Researcher: The target is acyl-CoA thioesterase from Gammaproteobacteria: MNLAQFTHITEEHVRWGDCDMLGHVNNTLFLRYIESARIAYIEEVMHSDLLPGAQVGWVIADLHCNFRGQLHYPAKLETGSRITRVGSSSATIEAAIFANGEPAPVFTSTAVIVWCDYQEGKSLRIPDRIREAIRGHEGDVEGL

The starting minibinder is: GFRILTPEEKARYDELFAKAMRAFEAAGNEQYEGEFSVSGVYDAARQENAISFEDVVLAKLFLKSKNAELRAASQEFLDEVKSLQ

The predicted pose of the binder on its target:
């Protein structure tokens, strides 16, 4: 697994306040970093605004992740994201966090996101415009 | 399942999550390693008055902490989340 395998890249720098007094990054923050990358993918690739009070949108139904390495300040992060499968109402998004140009990721994740009616709490079919946007960005994806 | 909380439910939710986060900050740095999974249907878009996926994932990860106060506060939060579903 390397950064070049991902179709969407986000960049962040670790903040001084994210570290303990020994310079170790609190690695629970990797969850925040992949959330930011997922939101960026949804906005930039799917062209879907994530506004409070929306009646439909994404929920997350499953996360599998692996804490693979520690970070020390200072660190530049590159988070790769891609969609690997699209079902009727769900999509699988993979992400990996790479630091300081190193070839091995410090964190990897796979999440299942589901298009949902927020009021009824029920899944909905992913709209065709979103399916087409994913195909246009990813190319061949299982289920498209 | 996913649902929108009442303002009263959200206030209690926020109180318990904040308690867990204060315990987390007091516990100091812990490094988590290896695989970790969470299942359930939660808000991925930070909808107001929803149960946040990130909050639940953090609290479940905190159950792995060697700090007893952090584990207890996180379990209390997760018990509240369960009662809201």
């Amino acid at each position: 697994m390397n950064l070049a395998q991902f179709t969407h890249i986000t960049e962040e720098h670790v903040r001084w306040g994210d570290c303990d007094m020994l310079g170790h990054v609190n690695n629970t923050l990797f969850l925040r970093y992949i959330e930011s990358a997922r939101i960026a993918y949804i906005e930039e690739v799917m062209h879907s605004d994530l506004l409070p009070g929306a009646q439909v949108g994404w929920v997350i139904a499953d996360l599998h992740c692996n804490f693979r390495g520690q970070l020390h300040y200072p660190a530049k992060l590159e988070t790769g994201s891609r969609i690997t499968r699209v079902g009727s109402s769900s999509a699988t998004i993979e992400a990996a966090i790479f630091a300081n140009g190193e070839p091995a990721p410090v964190f990897t994740s796979t999440a299942v996101i589901v298009w949902c009616d927020y009021q009824e709490g029920k899944s909905l079919r992913i709209p065709d415009r979103i399916r087409e946007a994913i195909r246009g960005h990813e190319g061949d994806v299982e289920g498209l | 399942g996913f649902r929108i909380l009442t303002p009263e439910e959200k206030a209690r939710y926020d109180e318990l999550f904040a308690k867990a986060m204060r315990a987390f900050e007091a516990a100091g740095n812990e490094q988590y390693e290896g695989e970790f999974s969470v299942s359930g249907v939660y808000d991925a878009a930070r909808q107001e008055n929803a149960i946040s996926f990130e909050d639940v994932v953090l609290a479940k990860l905190f159950l792995k902490s060697k700090n007893a106060e952090l584990r207890a506060a996180s379990q209390e939060f997760l018990d509240e989340v369960k009662s809201l579903q």

Modeller: All structures and binding outcomes here are computed predictions, not measurements.

Researcher: Would Y32E with D43Y strengthen the binder's grip?

Modeller: No, predicted binding stays roughly where it was. Binder Tyr32 packs against target Thr28 and Phe67 and hydrogen-bonds through its backbone to target Asn27; Glu32 loses these interactions. Binder Tyr43 gains packing on target Tyr118, which Asp43 only grazes, so losses and gains may cancel. The starting design remains the template.

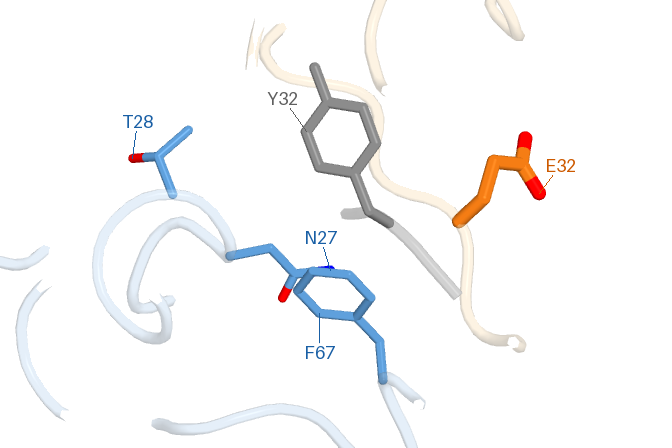
Y32E beside target Asn27, Thr28 and Phe67, with the old side chain gray, the new orange and target residues blue. Dashes in these pictures mark polar contacts in a single prediction; the discussion ignores those that don't recur across predictions.

Researcher: Does the F53Y mutant hold on more tightly?

Modeller: Seemingly not; its modelled grip stays similar. Either ring rests against target Ile60 and Leu63, and the added hydroxyl brings no new contact. Binder Phe53 stays.

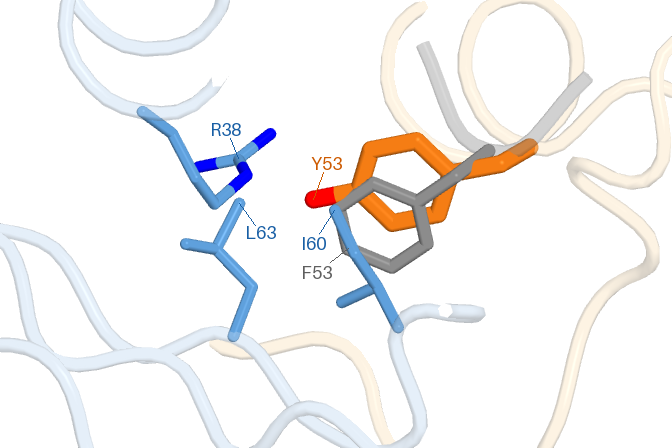
F53Y near target Arg38, Ile60 and Leu63.

Researcher: Tighter or looser binding after Q47M?

Modeller: Neither, really, in the prediction. Methionine preserves packing on target Tyr118 but loses glutamine's hydrogen bond to the target Gly53 backbone, suggesting that bond adds little. The template is unchanged.

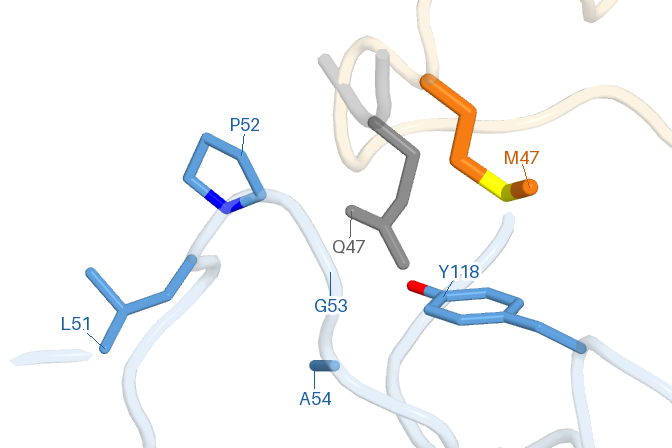
Q47M near target Gly53 and Tyr118.

Researcher: Following G34L, how does the binder compare with the template?

Modeller: It is predicted to bind far worse. Binder Gly34 forms a backbone-to-backbone hydrogen bond with Phe67, on a target strand, and leucine loses it. This spot may need glycine's small size or unusual backbone angles. Glycine stays.

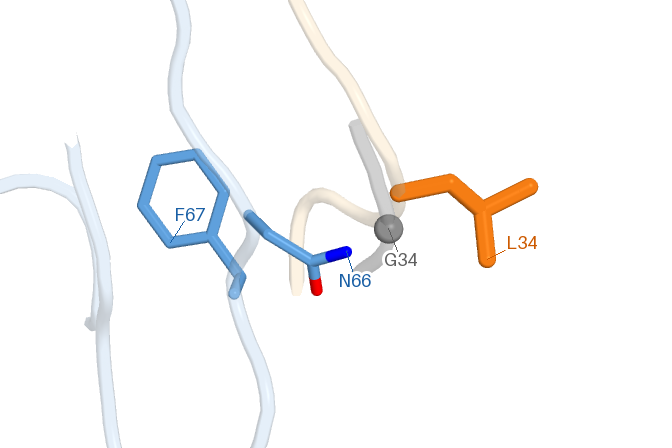
G34L beside target Asn66 and Phe67.

Researcher: True or false: F36V changes binding very little.

Modeller: False; predicted binding improves. Valine keeps the backbone hydrogen bond with target Cys65 while giving up phenylalanine's packing there. The contacts don't explain the gain, though valine's branched shape generally suits strands like this one. This mutant becomes the template.

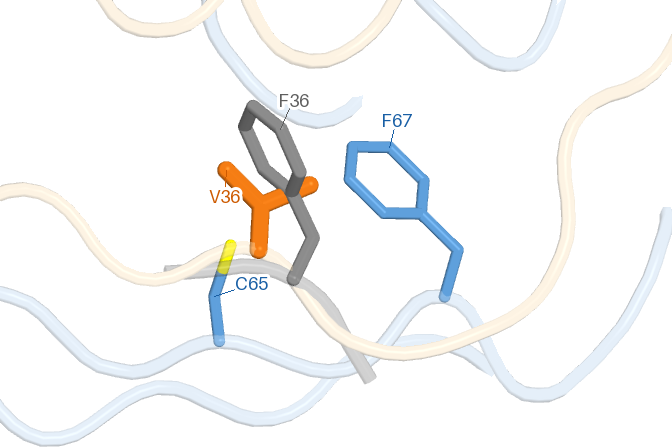
F36V beside target Cys65 and Phe67.

Researcher: How does F53A alter recognition of the target?

Modeller: Predicted recognition improves. Alanine, in the binder's second helix, still meets target Ile60 but no longer Leu63, which binder Val38 now contacts. Binder Ala44 gains a backbone hydrogen bond to target Arg38, while binder Arg46 loses its salt bridge to target Glu35. Removing the ring may let neighbours settle closer. F53A is carried forward.

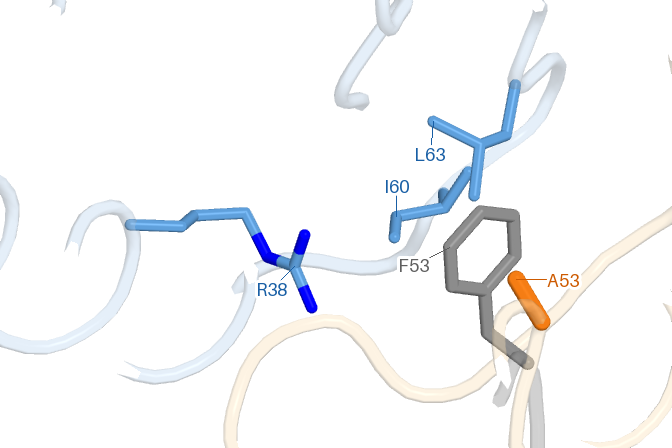
F53A near target Arg38, Ile60 and Leu63.

Researcher: Would R46A with F62L strengthen the grip?

Modeller: No, computed binding stays about level. Alanine largely gives up binder Arg46's packing against target Ile39, and leucine loses binder Phe62's faint contact with target Thr28. New contacts from binder Asn29 to target His24 and Val25 may compensate. Neither mutation is kept.

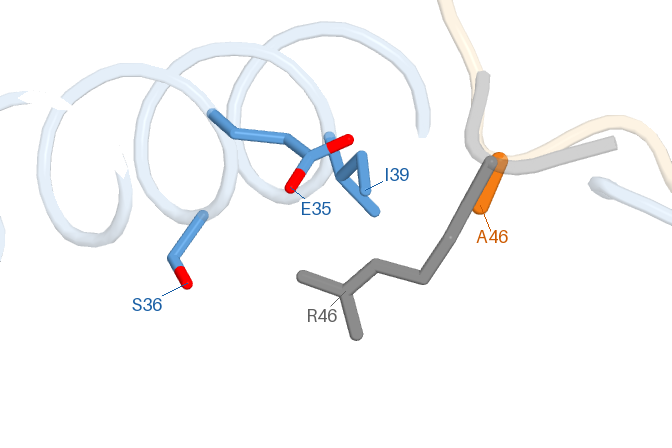
R46A near target Glu35, Ser36 and Ile39.

Researcher: Does the R46S mutant hold on more tightly?

Modeller: Seemingly not; its predicted grip is similar. Serine also only brushes target Ile39, suggesting that arginine's length and charge are dispensable in this template, which stays as it is.

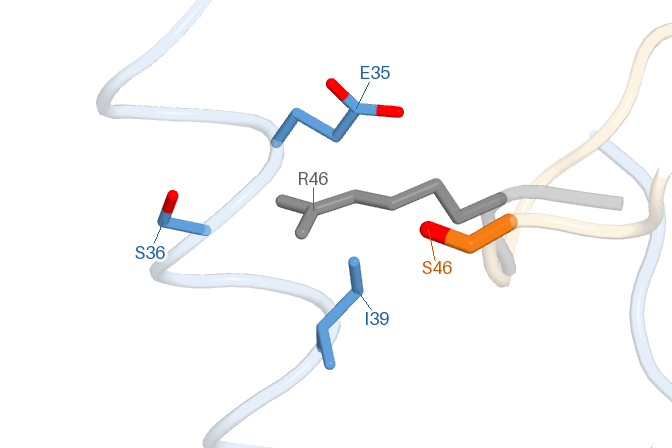
R46S near target Glu35, Ser36 and Ile39.

Researcher: Tighter or looser after F2N with D43P?

Modeller: Tighter, as modelled. Asparagine largely loses binder Phe2's packing on target Val59 and Tyr118, and binder Pro43, like aspartate, only skims the target. Elsewhere, binder Glu30 and Gln31 gain hydrogen bonds to target Asn26 and Leu71, respectively. Proline may steady its loop, but neither mutation can be credited alone. Both enter the template.

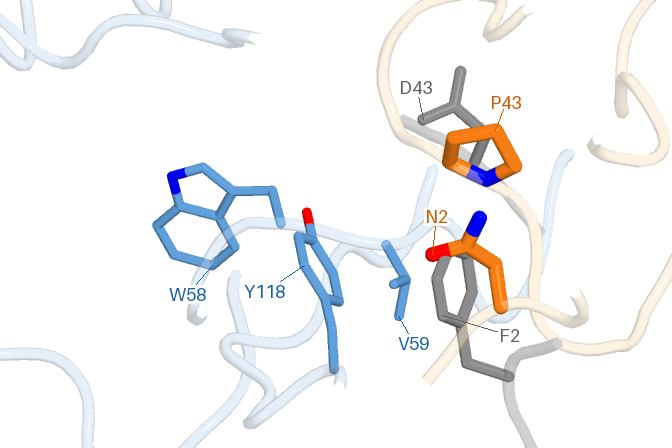
F2N and D43P near target Trp58, Val59 and Tyr118.

Researcher: Following N2P with F24Q, how does the binder compare?

Modeller: It is expected to bind comparably. Binder Pro2 restores packing against target Val59 and Tyr118, while glutamine gives up binder Phe24's packing against target Asn26 and Thr28. This may be an even trade, and the template stands.

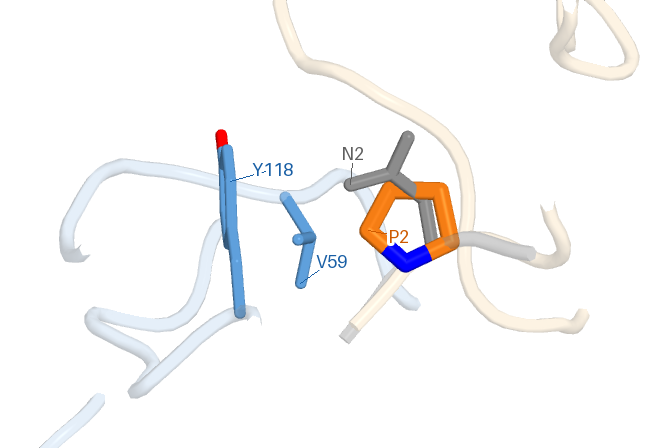
N2P beside target Val59 and Tyr118.

Researcher: True or false: Y32I with E80Y changes binding very little.

Modeller: True, in the prediction. Binder Ile32 keeps the backbone hydrogen bond to target Asn27, which needs no aromatic ring, but loses tyrosine's packing on target Thr28. Binder position 80 makes no lasting target contact either way. Neither mutation is retained.

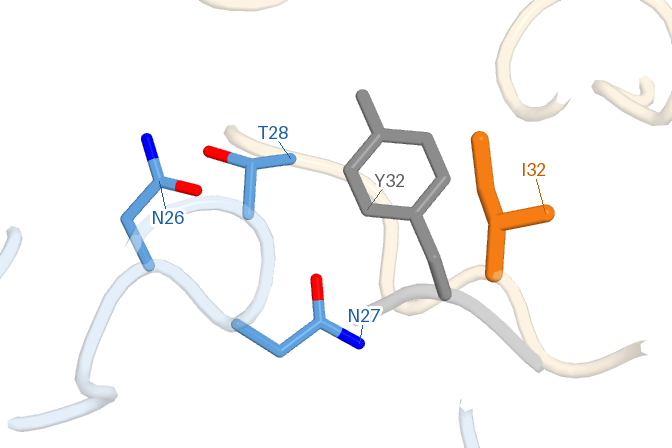
Y32I beside target Asn26, Asn27 and Thr28.

Researcher: How does N2Q alter recognition?

Modeller: Modelled recognition is essentially unchanged. Binder Asn2 grazes target Val59 and Tyr118, and the longer amide grazes only Tyr118, so little seems at stake. Asparagine stays.

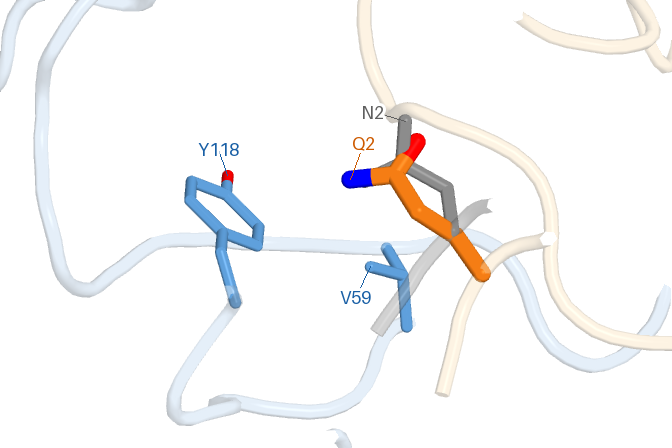
N2Q near target Val59 and Tyr118.

Researcher: Would G34F strengthen the grip?

Modeller: No, it weakens the predicted grip. The backbone bond with target Phe67 survives, but binder Glu30 and Gln31 lose hydrogen bonds to target Asn26 and Val25. A side chain here may distort the preceding loop even when the local bond holds. The template keeps glycine.

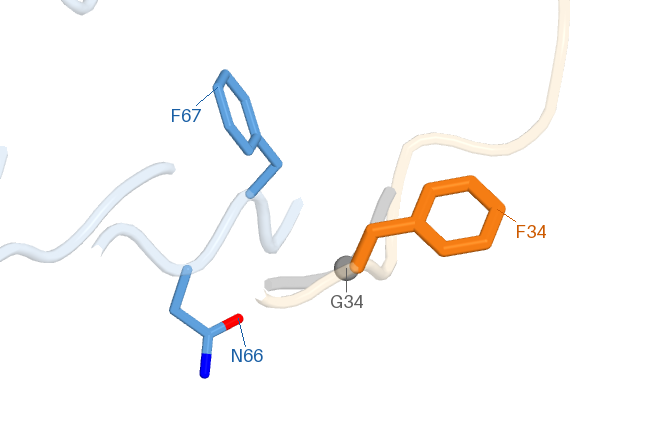
G34F beside target Asn66 and Phe67.

Researcher: Does the V57G mutant hold on more tightly?

Modeller: Seemingly not; its computed grip loosens. Binder Val57 nestles against target Leu31, Leu63 and Cys65. Glycine hardly reaches this hydrophobic patch and may also destabilise the binder's helix. Binder Val38 loses its packing on target Leu63 too. Valine stays.

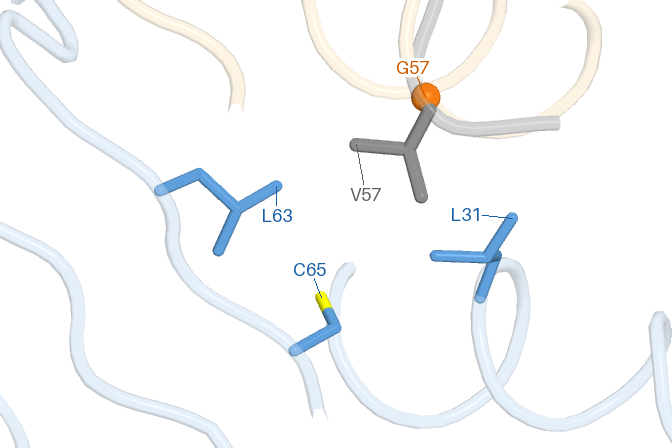
V57G near target Leu31, Leu63 and Cys65.

Researcher: Tighter or looser after G1T with G34D?

Modeller: Looser, by prediction. Binder Thr1 turns a glancing contact with target Gly121 into packing, and binder Asp34 keeps the backbone bond with target Phe67. However, binder Glu30 and Gln31 again lose hydrogen bonds. That fits a need for glycine at 34, although the two effects aren't separated. Neither is kept.

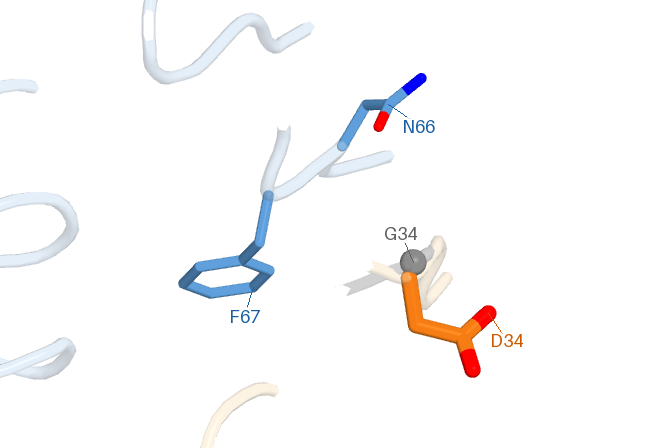
G34D beside target Asn66 and Phe67.

Researcher: Following G40V with F62T, how does the binder compare?

Modeller: It is predicted to bind far worse, so the template stands. Valine loses binder Gly40's backbone hydrogen bond with target Ala61, while threonine loses only binder Phe62's light touch on target Thr28. Disrupted strand pairing seems the likelier cause, but G40V isn't isolated.

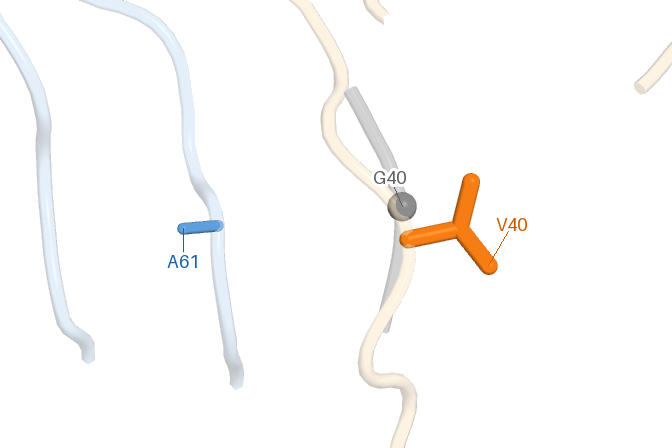
G40V beside target Ala61.

Researcher: Which design is best overall?

Modeller: The template carrying F2N, F36V, D43P and F53A, predicted to bind far better than the start, with a confidently modelled interface: GNRILTPEEKARYDELFAKAMRAFEAAGNEQYEGEVSVSGVYPAARQENAISAEDVVLAKLFLKSKNAELRAASQEFLDEVKSLQ

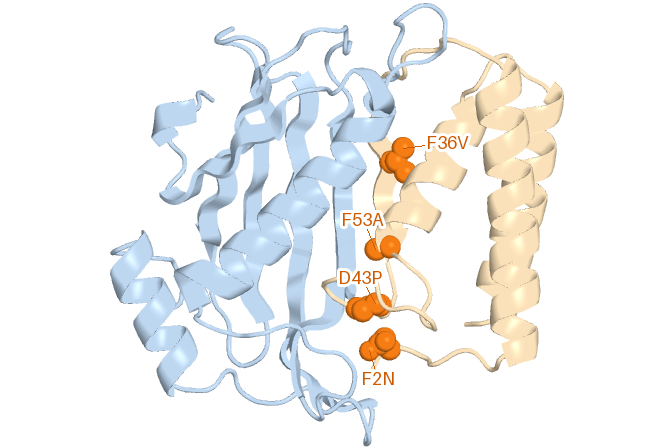
The whole final complex, with the target pale blue, the binder pale orange and side chains that differ from the start as orange spheres.

Researcher: What does this target want from a binder?

Modeller: The predictions favor backbone pairing along the target's strand: binder Gly34, Val36, Val38, Gly40, Tyr42 and Ala44 bond with target Phe67, Cys65, Leu63, Ala61, Ile60 and Trp58, respectively. Alongside, hydrophobic binder Val57, Leu58 and Leu61 cover a patch including target Leu31, Leu63 and Phe67, while binder residues 30 to 32 hydrogen-bond around target Asn27.

On the binder, they favor glycine at 34 and probably 40, valine over phenylalanine at 36, alanine over phenylalanine at 53, and Asn2 together with Pro43. Positions 32, 46 and 47 appear more tolerant. They argue against adding side chains at those two glycines or stripping the hydrophobic side chain from position 57.